Side-chain substitutions in a nanobody against a DUF2750 protein

An acidic protein surface poses a particular problem for a binder. Its carboxylates are well solvated, so covering them costs energy unless the binder supplies charges or hydrogen bonds in place of water, while any nonpolar patch among them calls for quite different chemistry. The site studied here, on a DUF2750 domain-containing protein from Alteromonadaceae, combined both features, with aspartate-rich loops beside hydrophobic strand and helix residues. Nothing was measured at the bench: every structure and outcome below is a computed prediction.

Target sequence, possibly one domain of the protein: MTNKNDVIAQSDPQSRYLFFMQSAVDHQEIWILNDSDGCVMFNTDDEDCVPVWPSQEHAQAWAVDEWQDCEAKSIELKVWLERWTRGLEGDELAVVVFPNIEQEGYVMDPEELDAALRKKMNKQQSR

Starting nanobody (VHH): QVQLVESGGGLVQAGGSLRLSCAASGRTFLIGRMGWFRQAPGKERDIVAAITILGGSTYYADSVKGRFTISRDNAKNTVYLQMNSLKPEDTAVYYCNAKSRRWSPGGPDDSWGQGTQVTVSS

Folding the sequences together gives this model.
């Protein structure tokens, strides 16, 4: 049984993606899971991905089992767009947006996520 | 840091077999995907085979499919490459590789072993 406040976490991948995009732009931040060695990656059969979440609570919920010593960490959206996109692109990593407990989520290339975030920021400014 | 040490290389006649081992030590909880690469004289280092941390998926270069098998024993932090039906063109230094389970911008690269020579005589 899940907390009522986690309804979005149990929704379909597209709904979670849209929620993440709105949150990231509204709060100007992206949440990762981190420890002293760096950002957590999912190493899957198909590709290596960095998971991202819309809030501290959603990211911190993943600090269980093998990640129990990790903590949610916010990355300023500006820093993400200036440094993380290029770093992830250069290391051929994808991003999985707001994964569910089965580690499924909307998988994007860093360039695709970057473009989508910039587009959403521009729309909110130009109304 | 993660250290990788390869073993099992040597000289073998065409059609023969060898089994390579790669033992990992140090901060092994950081190890994700592991694999084997090879570098023949005057050529670039090329991927041979790779295996995920869970051992559910493998990758093989086309030139070795059906002849080589990669496997992993996580309890021993060791990956193996069984090489059958060896050909002279398999002659190379074989390197073990491990990708990290953590990432940061500008962070450290993959872990590599020092390599083990495989020579296949005709």
């Amino acid at each position: 049984m899940t907390n009522k406040n986690d309804v979005i976490a149990q929704s379909d991948p597209q709904s979670r993606y849209l929620f993440f995009m709105q949150s990231a732009v509204d709060h100007q931040e992206i949440w990762i899971l981190n420890d002293s060695d760096g950002c957590v990656m999912f190493n899957t059969d198909d590709e290596d991905c960095v998971p991202v979440w819309p809030s501290q609570e959603h990211a911190q919920a993943w600090a269980v089992d093998e990640w129990q010593d990790c903590e949610a960490k916010s990355i300023e959206l500006k820093v993400w767009l200036e440094r993380w996109t290029r770093g992830l692109e250069g290391d051929e990593l994808a991003v999985v947006v707001f994964p569910n407990i089965e580690q499924e989520g909307y998988v994007m290339d860093p360039e695709e996520l970057d473009a989508a975030l910039r587009k959403k920021m521009n729309k909110q400014q130009s109304r | 840091q993660v250290q990788l040490v390869e073993s099992g290389g040597g000289l073998v006649q065409a059609g023969g077999s060898l089994r390579l081992s790669c033992a990992a030590s140090g901060r092994t909880f950081l190890i994700g995907r592991m694999g084997w690469f090879r570098q023949a004289p005057g050529k670039e280092r090329d991927i041979v085979a790779a295996i995920t941390i869970l051992g559910g998926s493998t990758y093989y270069a086309d030139s070795v499919k059906g002849r080589f098998t990669i496997s992993r024993d996580n309890a021993k932090n060791t990956v193996y490459l069984q090489m059958n039906s060896l050909k002279p063109e398999d002659t190379a230094v074989y390197y073990c590789n491990a990708k990290s389970r953590r990432w940061s911008p500008g962070g450290p690269d993959d872990s590599w072993g020092q390599g083990t020579q495989v020579t296949v005589s005709s």

Residues are numbered sequentially along each chain, without an antibody numbering scheme. In the starting model, the binder's CDR1 paired R27 with target D37, rested L30 against the same aspartate, and used R33 to reach target D48 and the backbone of T44. In CDR3, R101 and W103 made backbone hydrogen bonds with target M41 and C39, respectively, and R101 also formed a salt bridge with target E66. Binder R102 paired with target D35. The W103 side chain lay among target M41, W84, G87, L88, D91 and L93, hydrogen-bonding to D91, and binder P105 leaned on target W84. Each mutant was compared with the baseline, meaning the best design up to that point.

1. R102L, in CDR3, was expected to reduce affinity sharply. The arginine had lain along target D35, D37, G38 and V40 and formed a salt bridge with D35. Leucine keeps some hydrocarbon surface but is shorter, branched and uncharged, which probably made it a poor partner for this acidic loop. The mutant could not be placed reliably on the target, so its contacts were unknown, and the starting design remained the baseline.

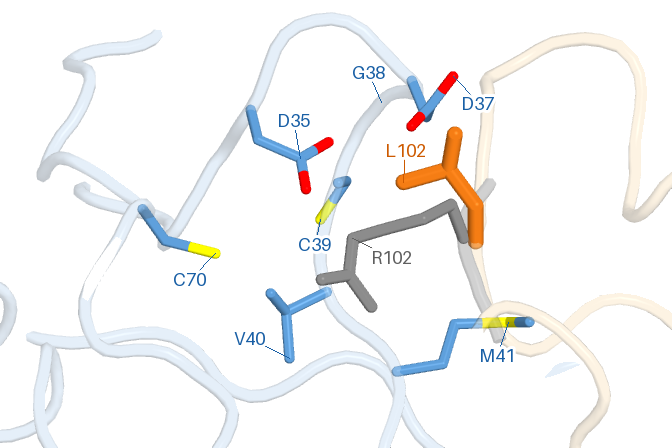
R102L laid onto the earlier design's pose near target D35, D37, G38 and V40, with the old side chain in gray, the new one in orange and target residues in blue. Dashes in these pictures mark polar contacts in a single prediction; the description keeps to bonds found in a majority of the models.

2. S57N, in CDR2, left the predicted affinity essentially unchanged. The serine had only grazed target D45, whereas the longer asparagine lay against it and formed a hydrogen bond. A polar contact on an exposed surface often just replaces one with water, which may explain the lack of benefit. The substitution was not kept.

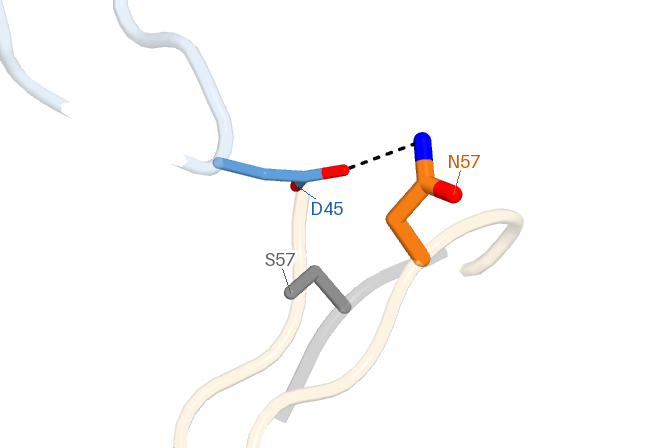
S57N beside target D45.

3. R27F, in CDR1, was disfavored by the calculation. It removed the salt bridge to target D37 and offered an aromatic ring that could not replace the charge. No dependable model of the complex emerged, however, so it was uncertain whether that particular loss was responsible. The baseline retained R27.

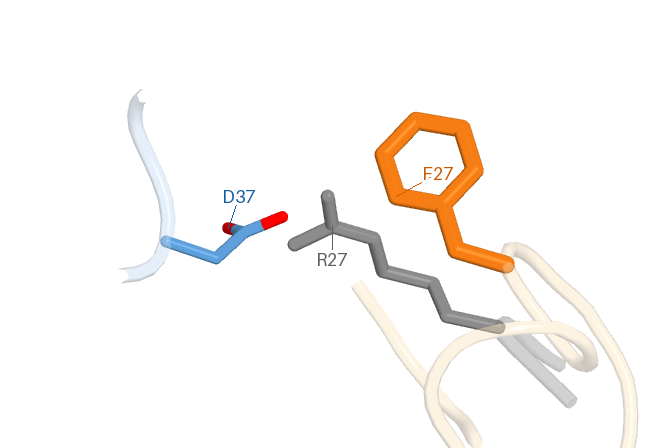
R27F beside target D37.

4. With G55S, in CDR2, the nanobody was expected to be a stronger binder. Neither glycine nor serine made a persistent contact with the target, so the interface did not explain the gain. Serine allows fewer backbone conformations and might have steadied the loop, though this was conjecture. G55S entered the baseline.

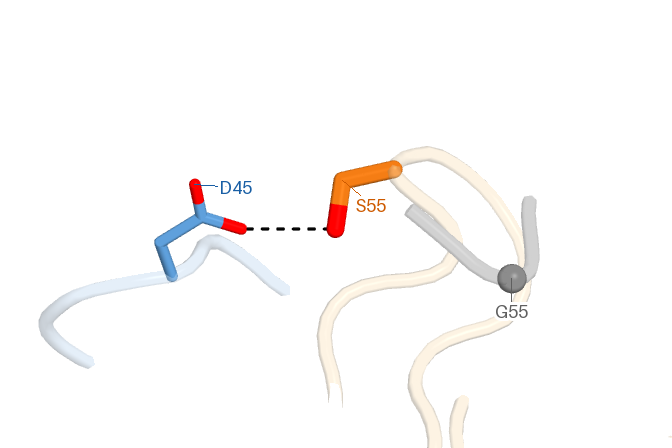
G55S near target D45, with the old binder laid onto the new pose.

5. R102N was strongly disfavored by the calculation. Asparagine can donate hydrogen bonds to a carboxylate, but it has neither the charge that paired with target D35 nor the length that ran along D37, G38 and V40. As with leucine, no trustworthy binding arrangement was found. Since a nonpolar and a polar replacement fared alike, the position seemed to need arginine's charge, its reach or both. R102 stayed.

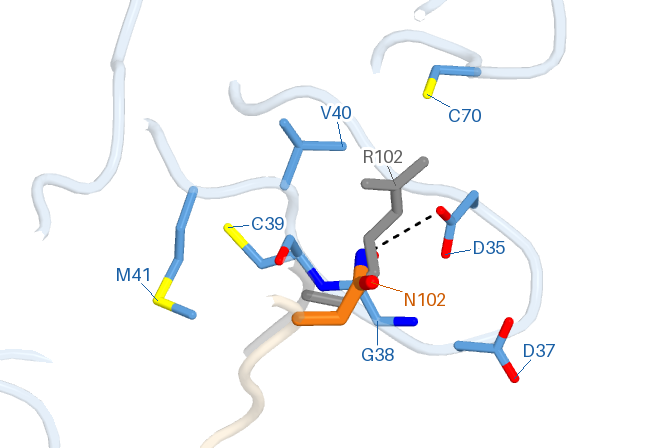
R102N with target D35, D37, G38, V40 and neighboring residues.

6. L30Y, in CDR1, made no appreciable difference to the calculation. Tyrosine preserved the leucine's contact with target D37 and added a hydrogen bond to D35. Elsewhere, a hydrogen bond between binder S57 and target D45, present in the current baseline, disappeared. The gain and loss may have offset each other, or both may have been worth little. The baseline kept L30.

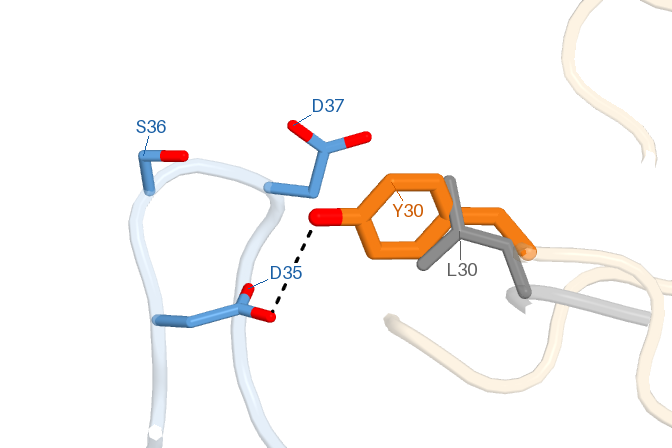
L30Y beside target D35, S36 and D37.

7. The CDR1 pair R27F/F29M was expected to bind about as well as the baseline. The salt bridge from R27 to target D37 was lost, along with the glancing contact of F29 with that residue, and neither replacement engaged the target consistently. Binder R102 gained contact with target C39, while the S57 bond to target D45 and the R101 backbone bond to target M41 were lost. R27F had been disfavored alone, but here it came with both F29M and the inherited G55S, and either could have altered its effect. The salt bridge therefore appeared dispensable in at least one setting. Neither substitution was carried forward.

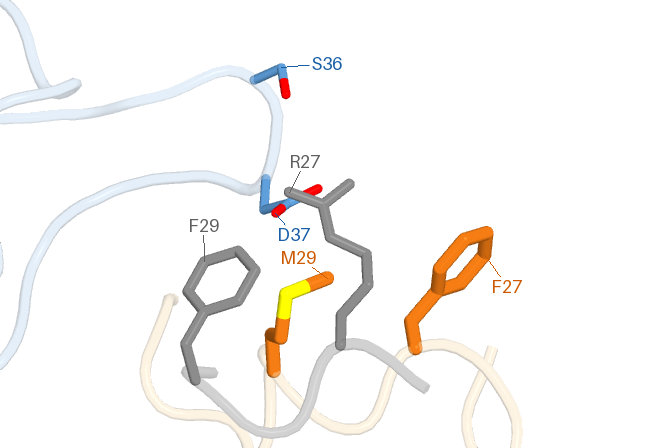
R27F/F29M near target S36 and D37.

8. G32D/R102S, spanning CDR1 and CDR3, was expected to give a much weaker binder. Binder G32 had just brushed target N43, and aspartate added bulk and negative charge near an already acidic surface. Serine at 102 gave up the salt bridge to target D35 and the length needed to lie along its loop. The calculation did not settle on a credible complex. The result agreed with the other R102 replacements, but the share due to G32D could not be separated. Both were discarded.

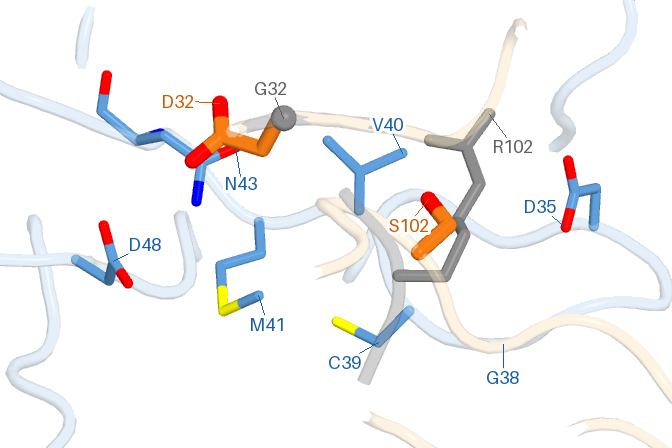
R102S/G32D laid onto the earlier design's pose, with target residues including D35, V40, N43 and D48.

9. R33Y/S57R, in CDR1 and CDR2, was expected to reduce affinity. Tyrosine at 33 lay against target N43 but could not reproduce the salt bridge to D48. At 57, the serine's hydrogen bond to target D45 gave way to an arginine that only skimmed N43. A positive charge had thus been removed from a position where it had a partner and added where it found none. That was a plausible cause, although neither substitution was tested alone, and the baseline stood.

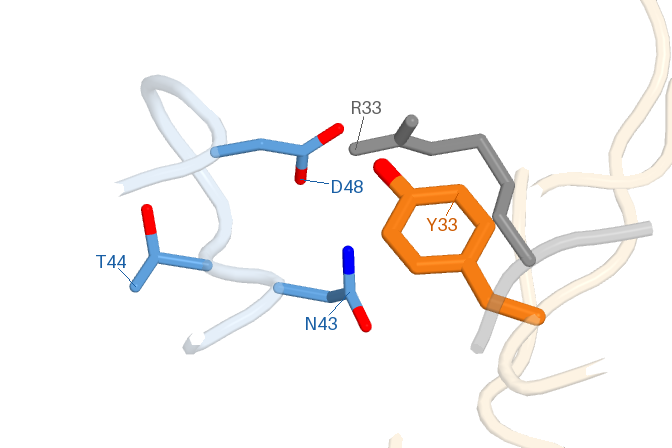
R33Y with target N43, T44 and D48.

10. The calculation favored D109Y, in CDR3. The aspartate had made no lasting contact with the target, whereas tyrosine settled against target M41, D91 and L93 and hydrogen-bonded to D48. Its chemistry suited a mixed surface, with a ring to cover nonpolar side chains and a hydroxyl to meet a carboxylate. Removing a negative charge may also have helped. The gain came despite the loss of the S57 bond to target D45 and the R101 backbone bond to target M41. D109Y joined G55S in the baseline.

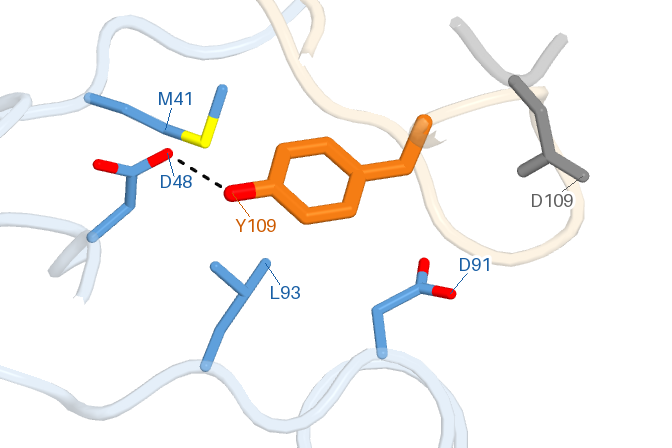
D109Y with target M41, D48, D91 and L93.

11. S104E, also in CDR3, was neither favored nor disfavored. The serine had been in marginal contact with target D37 and G38, and the glutamate made no regular contact at all. An added acid might seem risky here, but one that stays in solvent can cost little, which was probably the case. The baseline was unchanged.

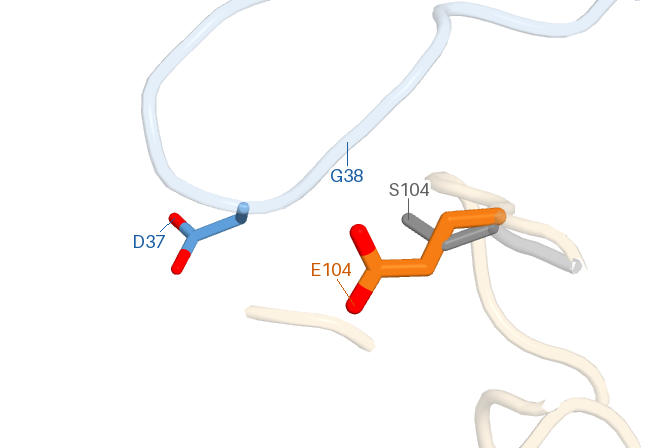
S104E near target D37 and G38.

12. For L30I/S100N, in CDR1 and CDR3, predicted affinity stayed about level. Isoleucine rested on target D37 as leucine had, and asparagine, like serine, lay at the fringe of target M41. Binder R101 acquired a salt bridge to target D35 without any evident benefit. Leucine, tyrosine and isoleucine had now all appeared acceptable at 30, suggesting a loose steric requirement. The pair was not adopted.

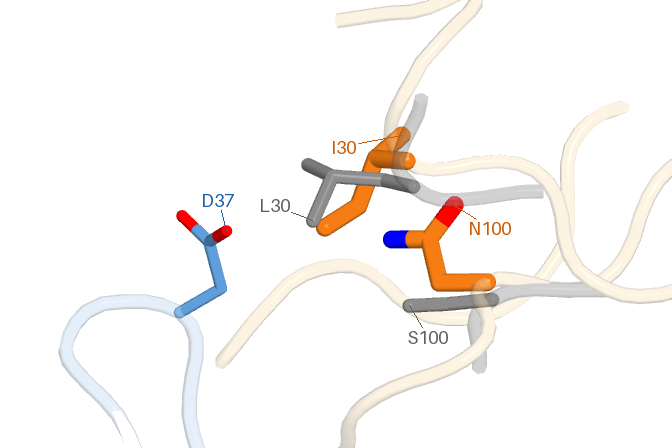
L30I/S100N near target D37.

13. S100N alone was likewise expected to have little effect on affinity. Its contact with target M41 remained slight. The salt bridge from binder R101 to target D35 appeared again, and binder R102 gained contact with target C39. This made it unlikely that the previous pair had concealed large opposing effects, and it showed that extra contacts need not improve a prediction. S100 was retained.

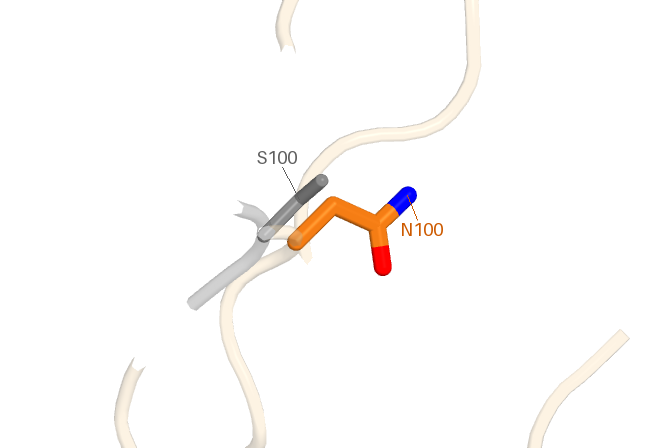
S100N, with no target residue close enough to be drawn.

14. R33K/T52I, in CDR1 and CDR2, was expected to enhance affinity. In the baseline, R33 had paired with target D48 and hydrogen-bonded to the backbone of T44 and D45. Lysine preserved the salt bridge, bonded to the backbone of T44 and D46, and lay against N43. At 52, threonine's light touch on target N43 and T44 became close packing by isoleucine. Binder S100 also gained a backbone hydrogen bond to target N43, and R101 recovered its backbone bond to target M41. The pair seemed to fit this loop more snugly while keeping the charge, although this mutant alone could not apportion the credit. Both substitutions entered the baseline.

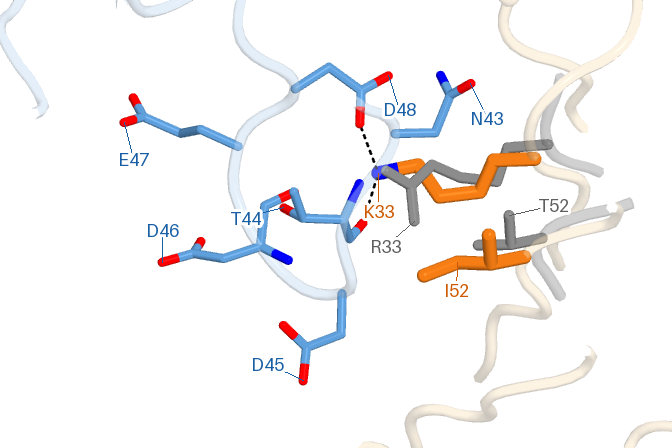
R33K/T52I with the target loop from N43 to D48.

15. I52T, which restored threonine while leaving K33 in place, was expected to be a weaker binder. Threonine made only slight contact with target N43, T44 and D45. Binder K33 lost its contact with target N43 and its bond to the D46 backbone, Y109 no longer packed against target D48, and binder D110 came close to the like-charged target D91. This reversal isolated a contribution from I52 in the presence of K33, probably because the larger nonpolar side chain filled the space and supported neighboring contacts. It did not establish whether lysine itself improved on arginine. The baseline kept I52.

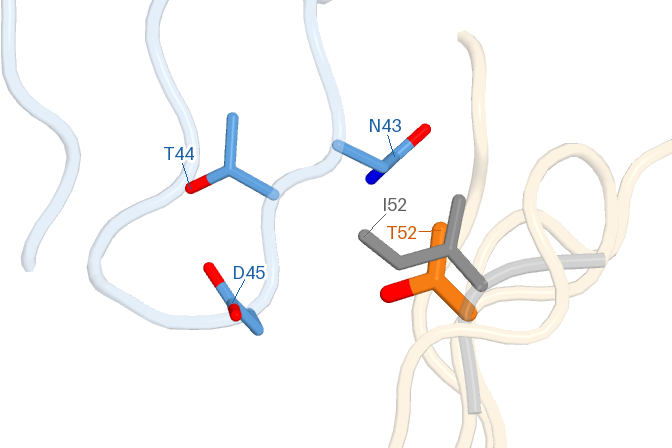
I52T with target N43, T44 and D45.

The best design overall was mutant 14, which carried R33K/T52I/G55S/D109Y. It was expected to be a much stronger binder than the starting nanobody, and its interface was predicted with confidence.

Final sequence: QVQLVESGGGLVQAGGSLRLSCAASGRTFLIGKMGWFRQAPGKERDIVAAIIILSGSTYYADSVKGRFTISRDNAKNTVYLQMNSLKPEDTAVYYCNAKSRRWSPGGPYDSWGQGTQVTVSS

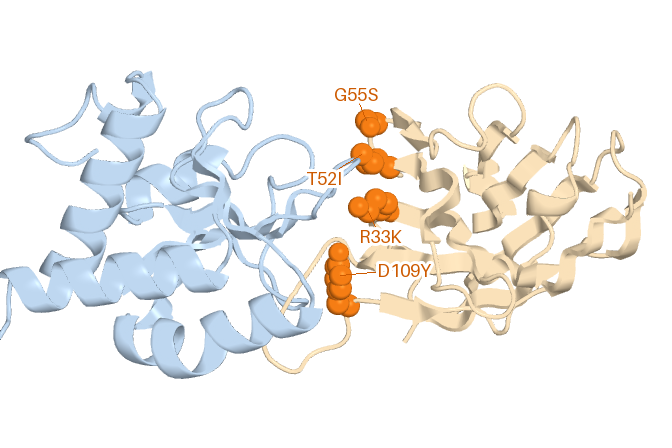
The whole final complex, with the target in pale blue, the binder in pale orange and the side chains that differ from the start as orange spheres.

For this target, the predictions favored arginine at binder position 102, lying along the loop around target D35, and every mutant that replaced it fared far worse. They also favored tyrosine at 109, covering target M41 and L93 while bonding to D48, and isoleucine at 52 against target N43 and T44. A positive side chain at 33, paired with target D48, appeared useful, though the evidence came from double substitutions. Serine at 55 was preferred to glycine for reasons the contacts did not reveal. Binder W103 and P105 covered the hydrophobic patch around target W84, and R101 and W103 supplied backbone hydrogen bonds, but these residues were never varied.

Positions 30, 100 and 104 tolerated the replacements tried, as did 57 with asparagine, and the value of R27 depended on context. The calculations argued against shortening and neutralizing R102 or restoring threonine at 52 and, less directly, against trading the paired charge at 33 for an unpaired one elsewhere. Extra polar contacts alone brought little predicted benefit, whereas the best design combined well-placed positive charges with close nonpolar packing.